# Editing a nanobody against a bacterial RNA-binding protein

The surface this nanobody covers, on a bacterial RNA-binding protein, is a patch of β-strands and an adjoining loop. The strands present two glutamates, an arginine and a leucine, while the loop offers a tyrosine ring and backbone groups available for hydrogen bonding.

Target sequence: MEHELKILPQYFEEVKNRNKTFELREDHRNYKVGDTLRLLEFDNDQYTGRACNRTILYILKDVEQYGLKKGFVILAMK

Starting nanobody: QVQLVESGGGLVQAGGSLRLSCAASGSISNFYLMGWYRQAPGKQRELVAAITRLGNTSYADSVKGRFTLSRDNAKNTVYLQMNSLKPEDTAVYYCNVGQDTSYWGQGTQVTVSS

Structure prediction before any mutation:
Amino acid sequence: MEHELKILPQYFEEVKNRNKTFELREDHRNYKVGDTLRLLEFDNDQYTGRACNRTILYILKDVEQYGLKKGFVILAMK
Amino acid sequence: QVQLVESGGGLVQAGGSLRLSCAASGSISNFYLMGWYRQAPGKQRELVAAITRLGNTSYADSVKGRFTLSRDNAKNTVYLQMNSLKPEDTAVYYCNVGQDTSYWGQGTQVTVSS
Repeated sequence: MEHELKILPQYFEEVKNRNKTFELREDHRNYKVGDTLRLLEFDNDQYTGRACNRTILYILKDVEQYGLKKGFVILAMK
Repeated sequence: QVQLVESGGGLVQAGGSLRLSCAASGSISNFYLMGWYRQAPGKQRELVAAITRLGNTSYADSVKGRFTLSRDNAKNTVYLQMNSLKPEDTAVYYCNVGQDTSYWGQGTQVTVSS
């Protein structure tokens, strides 16, 4: 499955340089390991033209006891 | 290797319309964002319209309401319908893709006379 996600420029830079290897998202999309994240840089109500792909490797969820708000997931990606 | 061919430019009177085409060829795996850019003499290149693989679009404020992007997935082609053209729209128009590397074609000239 492919998911198009808008991402702010500051976070896009960290994903592109491989410092940010995760996404924190509210799960409205039923993410699964092996799905593709299409990260589309988006600023000032426009796509900027920059984009990159990542693959979900692991999903951390249902860990409200560690401070992750219910309904949110952390997507580890490469 | 992806090759992009722009076409559809020309000379048009103010208030007129043009339809630009961008045909992509070659390998397009990971291809998911295509955009139209323009560059007038002495100005920086600007992104005027973009369309995602799933068909979502965005437009620069200067063209919103006048330009419309569309995509033909069967032909791997993106179209830019330009209506109500103004002299300020005069530029070389390029299509490009949002990947880690960028390719710029020769572009297609659009000239809008008053």

All structures and changes in binding described here come from computation, with nothing measured in the lab. Residues are numbered sequentially along each chain, without an antibody numbering scheme.

At the start, the binder's CDR2 loop lies against target Glu2, Glu4, Leu40 and Tyr47, and its CDR1 reaches target Arg38, Gly49 and Ala51 to Asn53. Each step edits the best design so far, called the baseline, and is compared with it.

## Step 1: Thr57→Asp

Thr57→Asp in CDR2 leaves predicted affinity about the same. Threonine only grazes target Tyr47, and aspartate does likewise, so the new charge finds no partner. A backbone hydrogen bond appears between binder Gly98 and target Ala51 without evident benefit. The baseline stays.

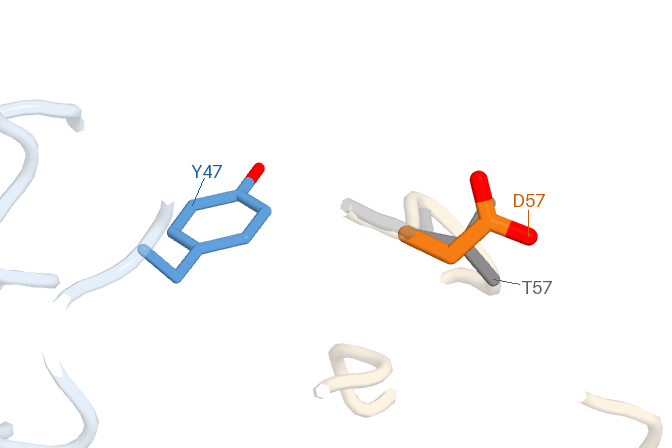
Thr57→Asp beside target Tyr47, with the old side chain in gray, the new one in orange and target residues in blue. The close-ups each come from a single predicted structure, whose polar contacts are dashed; the text counts only contacts that most of the models share.

## Step 2: Leu54→Ile

With Leu54→Ile, also in CDR2, predicted affinity is essentially unchanged. Both isomers rest against target Glu4, although isoleucine lacks leucine's backbone hydrogen bond to it. Binder Tyr32 also loses touch with target Ala51 and Cys52. A similar hydrophobic side chain seems to serve about as well, and Leu54 remains.

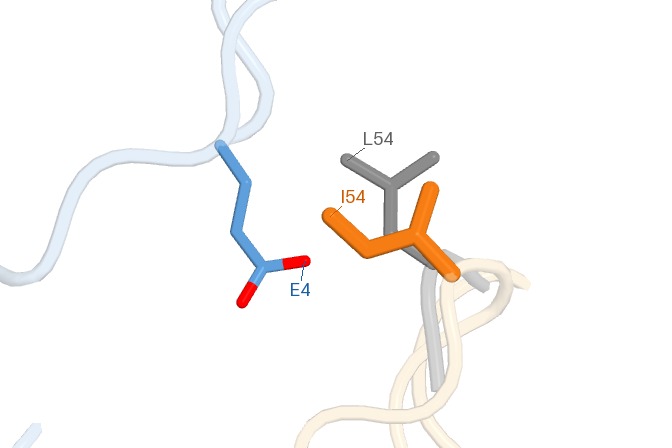
Leu54→Ile next to target Glu4.

## Step 3: Arg53→Lys

Arg53→Lys in CDR2 gives higher predicted affinity. Arginine forms a salt bridge with target Glu2 and a backbone hydrogen bond to Glu4, but it also lies against the like-charged target Arg38. Lysine merely brushes Glu2. Meanwhile, binder Tyr32 leaves target Ala51, Cys52 and Asn53 to pack against Glu4 and hydrogen-bond with it.

Less crowding of Arg38, or the repositioned tyrosine, may account for the gain. Lys53 enters the baseline.

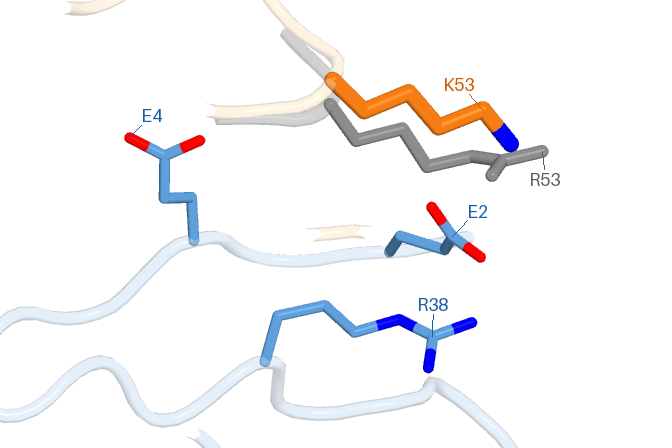
Arg53→Lys with target Glu2, Glu4 and Arg38.

## Step 4: Thr52→Leu

Predicted affinity is much lower after Thr52→Leu. This CDR2 threonine hydrogen-bonds to target Glu4 while nestling against Glu4, Leu40 and Tyr47. Leucine is larger and has no hydroxyl, so it plausibly both crowds the site and leaves the carboxylate short of a partner. The variant cannot be placed reliably on the target and is dropped.

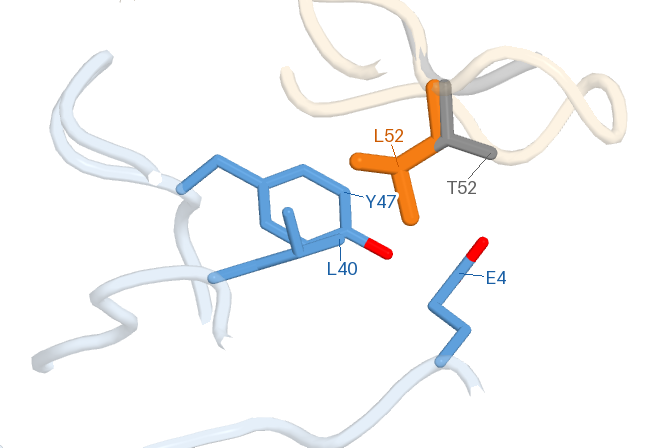
Thr52→Leu laid onto the baseline's pose, with target Glu4, Leu40 and Tyr47.

## Step 5: Leu33→Val and Ser58→Ile

Together, Leu33→Val in CDR1 and Ser58→Ile in CDR2 lower predicted affinity sharply. In the baseline, Leu33 covers target Gly49 and Ala51, while Ser58 fits against target Gln46 and Tyr47 and hydrogen-bonds to the Tyr47 backbone. Valine has less reach than leucine, and isoleucine cannot make serine's side-chain bond. No dependable binding arrangement emerges, and either edit could be responsible. Neither is kept.

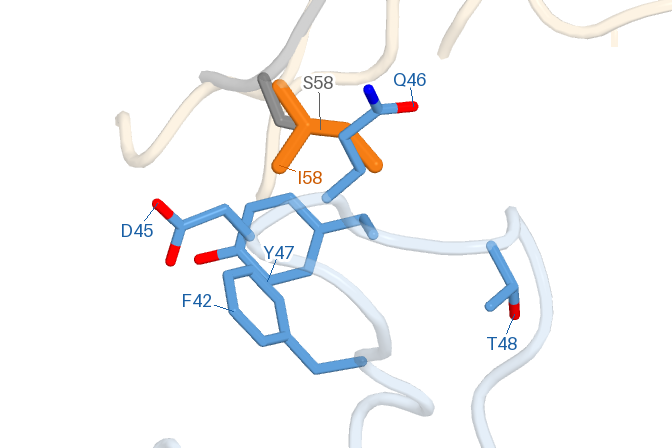
Ser58→Ile laid onto the baseline's pose, beside the target loop from Asp45 to Thr48.

## Step 6: Thr101→Ser

Thr101→Ser makes no appreciable difference to predicted affinity. Neither residue at this CDR3 position keeps a consistent contact with the target, so removing a methyl group presumably has little to disturb. The baseline retains threonine.

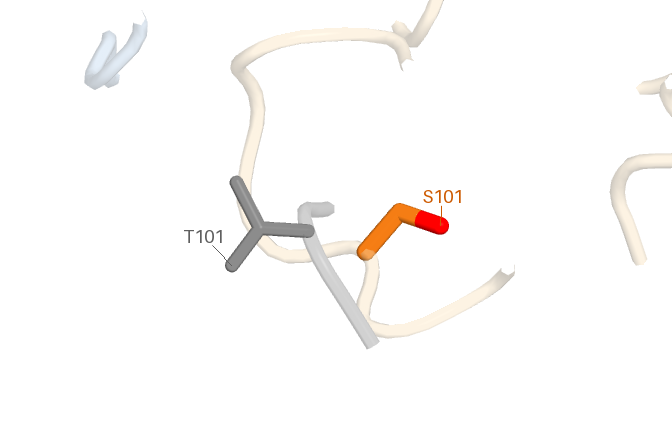
Thr101→Ser with the old binder laid onto the new pose, and no target residue near enough to draw.

## Step 7: Ala50→Ser and Asn56→Tyr

The CDR2 pair Ala50→Ser and Asn56→Tyr brings a large fall in predicted affinity. Ala50 sets its methyl group against target Tyr47, and Asn56 hydrogen-bonds to target Glu4. The edits make the first site more polar and the second far bulkier, and either might upset the fit. The modelled placement becomes too uncertain to show new contacts, and the baseline stands.

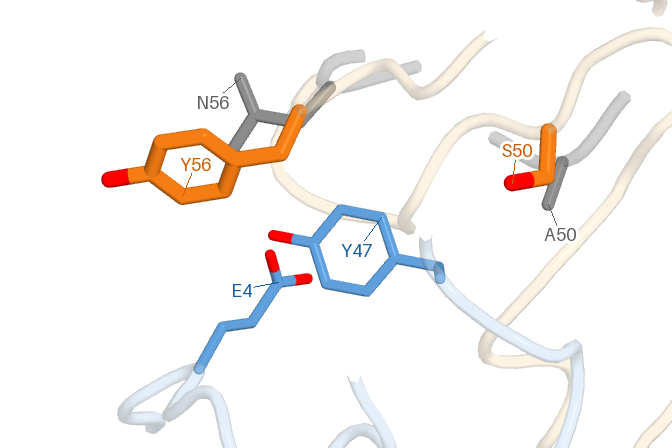
Asn56→Tyr and Ala50→Ser with target Glu4 and Tyr47.

## Step 8: Tyr32→Phe and Leu54→Ile

Combining Tyr32→Phe in CDR1 with Leu54→Ile yields lower predicted affinity. Lacking the hydroxyl, Phe32 gives up tyrosine's hydrogen bond to target Glu4. It keeps target Arg38 and Leu40 and adds Ala51, Cys52 and Asn53. Ile54 still lies against Glu4, now with a backbone hydrogen bond.

Binder Asn56 loses its bond to Glu4, while Lys53 takes up the salt bridge, backbone bond and like-charge contact that arginine had. Since Ile54 was neutral on an earlier baseline, phenylalanine is the likelier cause, though it is not tested alone. Both edits are discarded.

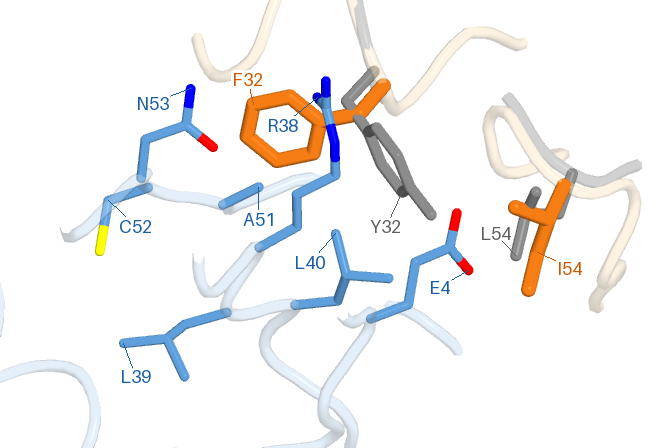
Tyr32→Phe and Leu54→Ile with target Glu4, Arg38, Leu40 and Ala51 to Asn53.

## Step 9: Tyr32→Trp and Asp100→Tyr

Predicted affinity is higher with Tyr32→Trp and Asp100→Tyr. Tryptophan preserves the packing against target Glu4, Arg38 and Leu40, still hydrogen-bonds to Glu4, and extends to Glu2. A broader ring that can donate a hydrogen bond seems well suited to this partly charged, partly hydrophobic patch.

CDR3 position 100 has no lasting target contact before or after, but the loss of its negative charge could still matter, so credit cannot be divided. Both edits join the baseline.

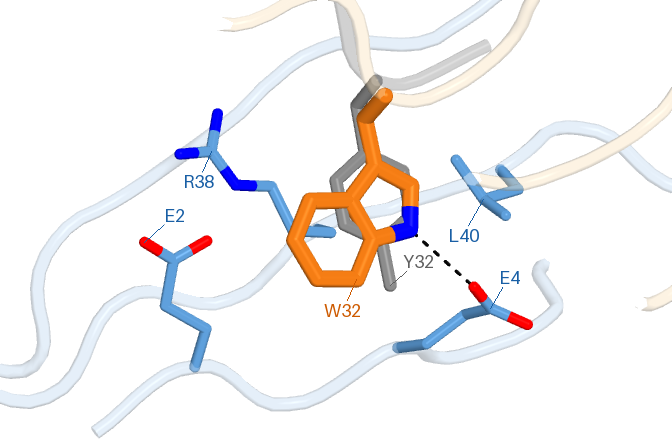
Tyr32→Trp with target Glu2, Glu4, Arg38 and Leu40.

## Step 10: Asn56→Arg and Thr57→Ile

Asn56→Arg with Thr57→Ile leaves predicted affinity far lower. Arg56 keeps asparagine's packing against target Tyr47 but loses its hydrogen bond to Glu4 and approaches the positive target Arg29. Ile57, like threonine, only skims Tyr47.

Binder Trp32 also loses its bond to Glu4 and its contact with target Leu40, while binder Lys53 engages Glu2 and Glu4. Repulsion from Arg29 and a displaced tryptophan may contribute to the drop. The pair is not carried forward.

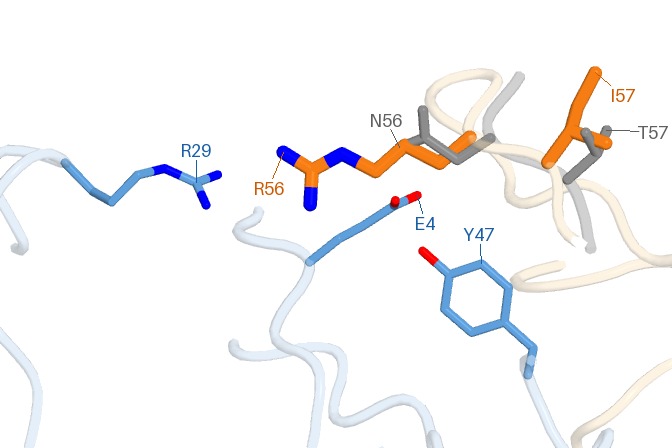
Asn56→Arg and Thr57→Ile with target Glu4, Arg29 and Tyr47.

## Step 11: Asn56→Arg

On its own, Asn56→Arg also gives much lower predicted affinity, so the previous drop does not require Ile57. This time arginine forms a salt bridge with target Glu4, but it leaves Tyr47 and remains near Arg29. Binder Trp32 again loses its Glu4 bond and Leu40 contact. A new salt bridge need not pay off when the contacts around it shift, and the baseline keeps Asn56.

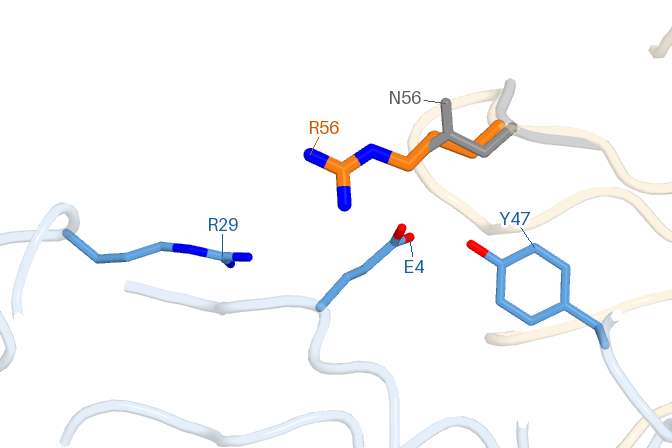
Asn56→Arg among target Glu4, Arg29 and Tyr47.

## Step 12: Thr52→Phe and Leu54→Met

A steep decline in predicted affinity follows Thr52→Phe and Leu54→Met. The baseline's contacts, Thr52 with target Glu4, Leu40 and Tyr47 and Leu54 with Glu4, give way to a complex that cannot be modelled with confidence. Like leucine at position 52, phenylalanine adds bulk and removes the hydroxyl, which makes it the main suspect. Methionine's share is unknown, and neither edit is retained.

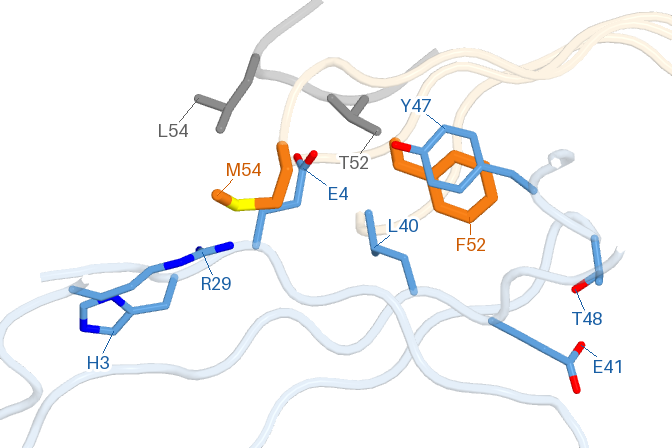
Thr52→Phe and Leu54→Met laid onto the baseline's pose, near target Glu4, Leu40 and Tyr47.

## Step 13: Gln99→Ser

Gln99→Ser in CDR3 lowers predicted affinity greatly. Glutamine lightly touches target Arg38, Ala51 and Asn53, whereas serine grazes Gly49, Arg50 and Ala51. Such faint contacts explain little, but the effects spread. Binder Tyr100 now meets target Phe12 and Lys16, Trp32 loses its Glu4 bond and Leu40 contact, and Leu33 leaves Ala51. Glutamine may help position CDR3 and its neighbors, and it stays in the baseline.

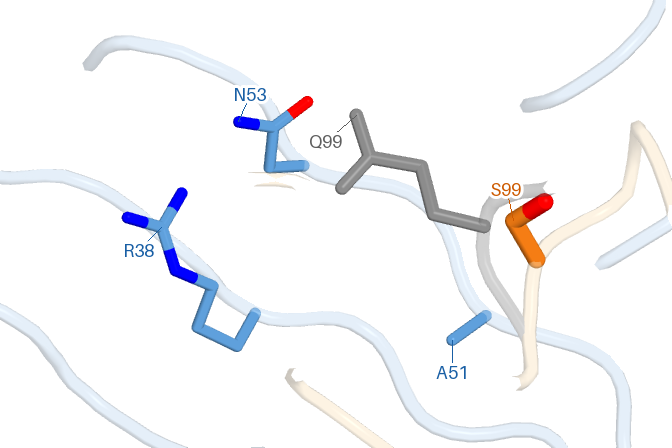
Gln99→Ser with target Arg38, Ala51 and Asn53.

## Step 14: Thr57→Ile

Tried alone, Thr57→Ile holds predicted affinity roughly level. Either side chain makes only glancing contact with target Tyr47, so the added hydrophobic surface appears to have little to cover. The baseline is unchanged.

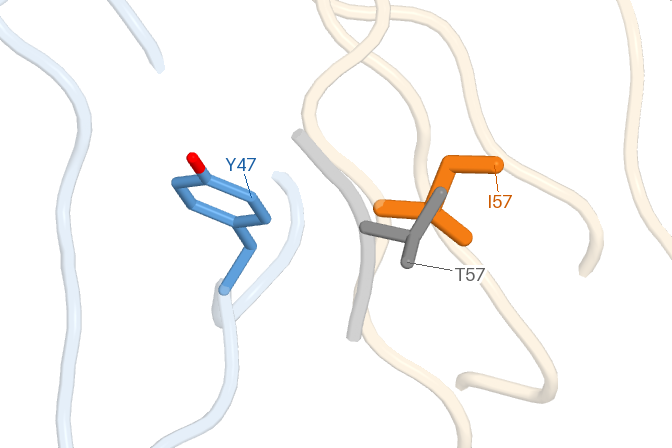
Thr57→Ile beside target Tyr47.

## Step 15: Asn56→Arg and Gly98→Arg

When Asn56→Arg is paired with Gly98→Arg in CDR3, predicted affinity is higher. Arg56 now forms the salt bridge with target Glu4 while also packing against Tyr47, although target Arg29 is still close. Arg98 trades glycine's backbone bond with target Ala51 for a hydrogen bond to the Gly49 backbone. Binder Trp32 shifts onto target Ala51, Cys52 and Asn53, giving up Glu2, Leu40 and its bond to Glu4.

Arg56 alone was strongly unfavorable on this same baseline, so Arg98 makes the difference, perhaps by supporting an arrangement that accommodates Arg56. Whether Arg98 would help alone is untested. Both become part of the baseline.

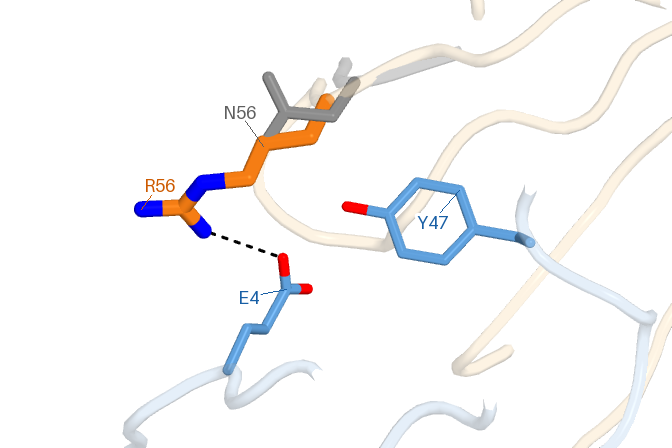
Asn56→Arg with target Glu4 and Tyr47.

## Step 16: Leu54→Lys

Leu54→Lys results in far lower predicted affinity. Leucine lies against target Glu4 and hydrogen-bonds to it through the backbone, whereas the lysine variant has no trustworthy placement. A positive charge near a glutamate looks attractive, but binder Lys53 and Arg56 are already close by. Crowded charges, or the loss of a compact hydrophobic side chain, may be the problem. Leu54 is kept.

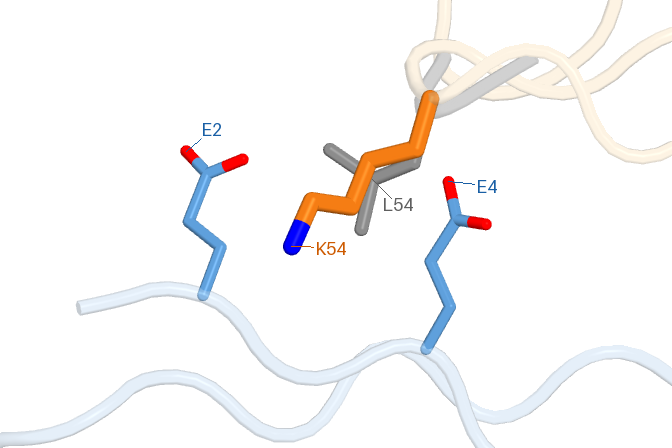
Leu54→Lys laid onto the baseline's pose, with target Glu2 and Glu4.

## Step 17: Ser58→Asn

With Ser58→Asn, predicted affinity is much lower. Asparagine keeps serine's packing against target Gln46 and Tyr47 and its bond to the Tyr47 backbone, and adds a bond to the Asp45 backbone. The binder's framework Leu47 moves from target Thr48 to Gln46, and Arg98 settles against target Gly49. These contacts do not explain the loss, though the larger side chain may strain the fit against the loop. Serine remains.

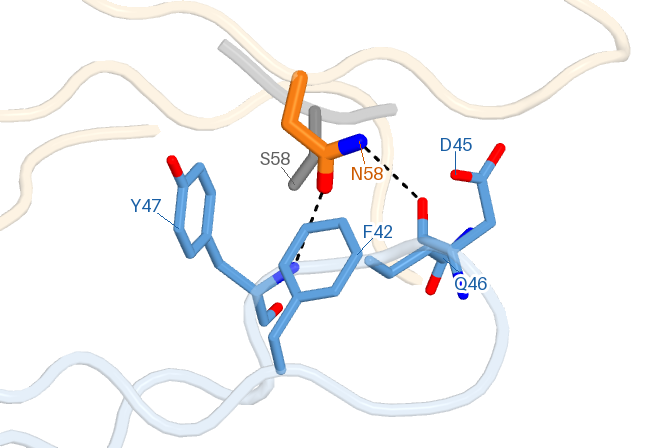
Ser58→Asn with target Phe42, Asp45, Gln46 and Tyr47.

## Step 18: Thr57→Ile

On the present baseline, Thr57→Ile gives higher predicted affinity. Position 57 still only brushes target Tyr47, so direct contacts offer no explanation. The same edit was neutral before Arg56 and Arg98 arrived, which suggests an indirect, context-dependent effect, perhaps on the shape of CDR2. Ile57 is adopted.

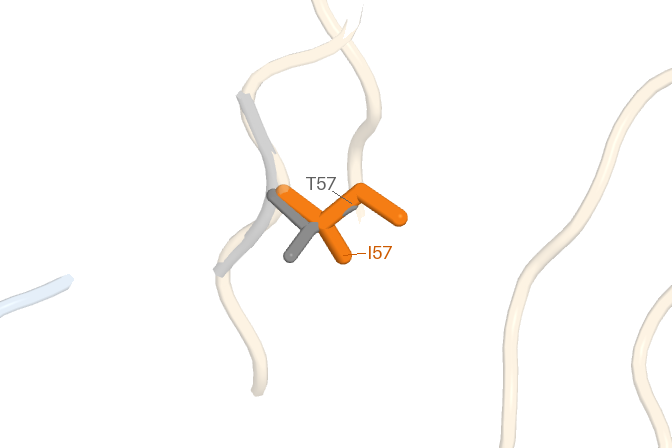
Thr57→Ile, with no target residue near enough to draw.

## What this target wants from a binder

The best design carries Tyr32→Trp, Arg53→Lys, Asn56→Arg, Thr57→Ile, Gly98→Arg and Asp100→Tyr. Its predicted affinity is far higher than that of the start, and its interface is modelled with confidence.

Final nanobody: QVQLVESGGGLVQAGGSLRLSCAASGSISNFWLMGWYRQAPGKQRELVAAITKLGRISYADSVKGRFTLSRDNAKNTVYLQMNSLKPEDTAVYYCNVRQYTSYWGQGTQVTVSS

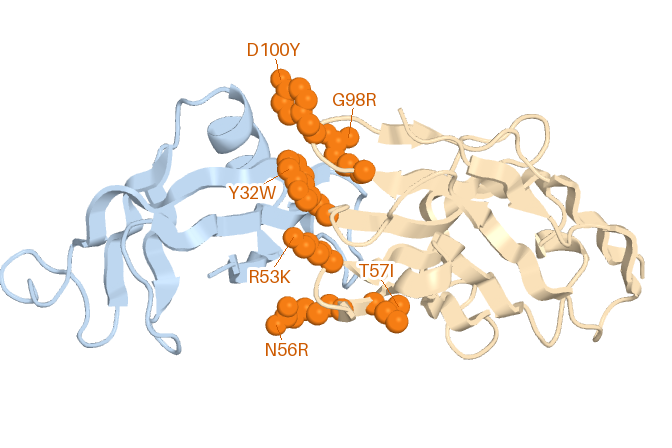
The whole final complex, with the target in pale blue, the binder in pale orange and side chains that differ from the start as orange spheres.

The predictions favor a CDR2 that surrounds target Glu4 and rests on Tyr47. Binder position 52 suits a small hydroxyl-bearing residue, with threonine bonding to Glu4 and fitting against Leu40 and Tyr47. Position 54 suits leucine or a similar hydrophobic residue, and position 58 suits serine, small enough to sit against the target loop and bond to its backbone. Lysine is preferred to arginine at binder position 53, and in the final model it pairs with target Glu2 despite the nearby Arg38. Arg56 pairs with Glu4, but is favored only in the company of Arg98.

In CDR1, the predictions favor a large aromatic at position 32, where tryptophan, introduced with Tyr100, finally covers target Arg38 and Ala51 to Asn53. Binder Leu33 and framework Leu47 complete the packing along the target loop.

The edits to avoid, by these predictions, are bulky hydrophobic residues at binder position 52, lysine at 54, larger side chains at 58 and shortening Gln99 to serine. An added salt bridge or hydrogen bond does not guarantee a gain, and an edit's predicted value can change with the rest of the binder.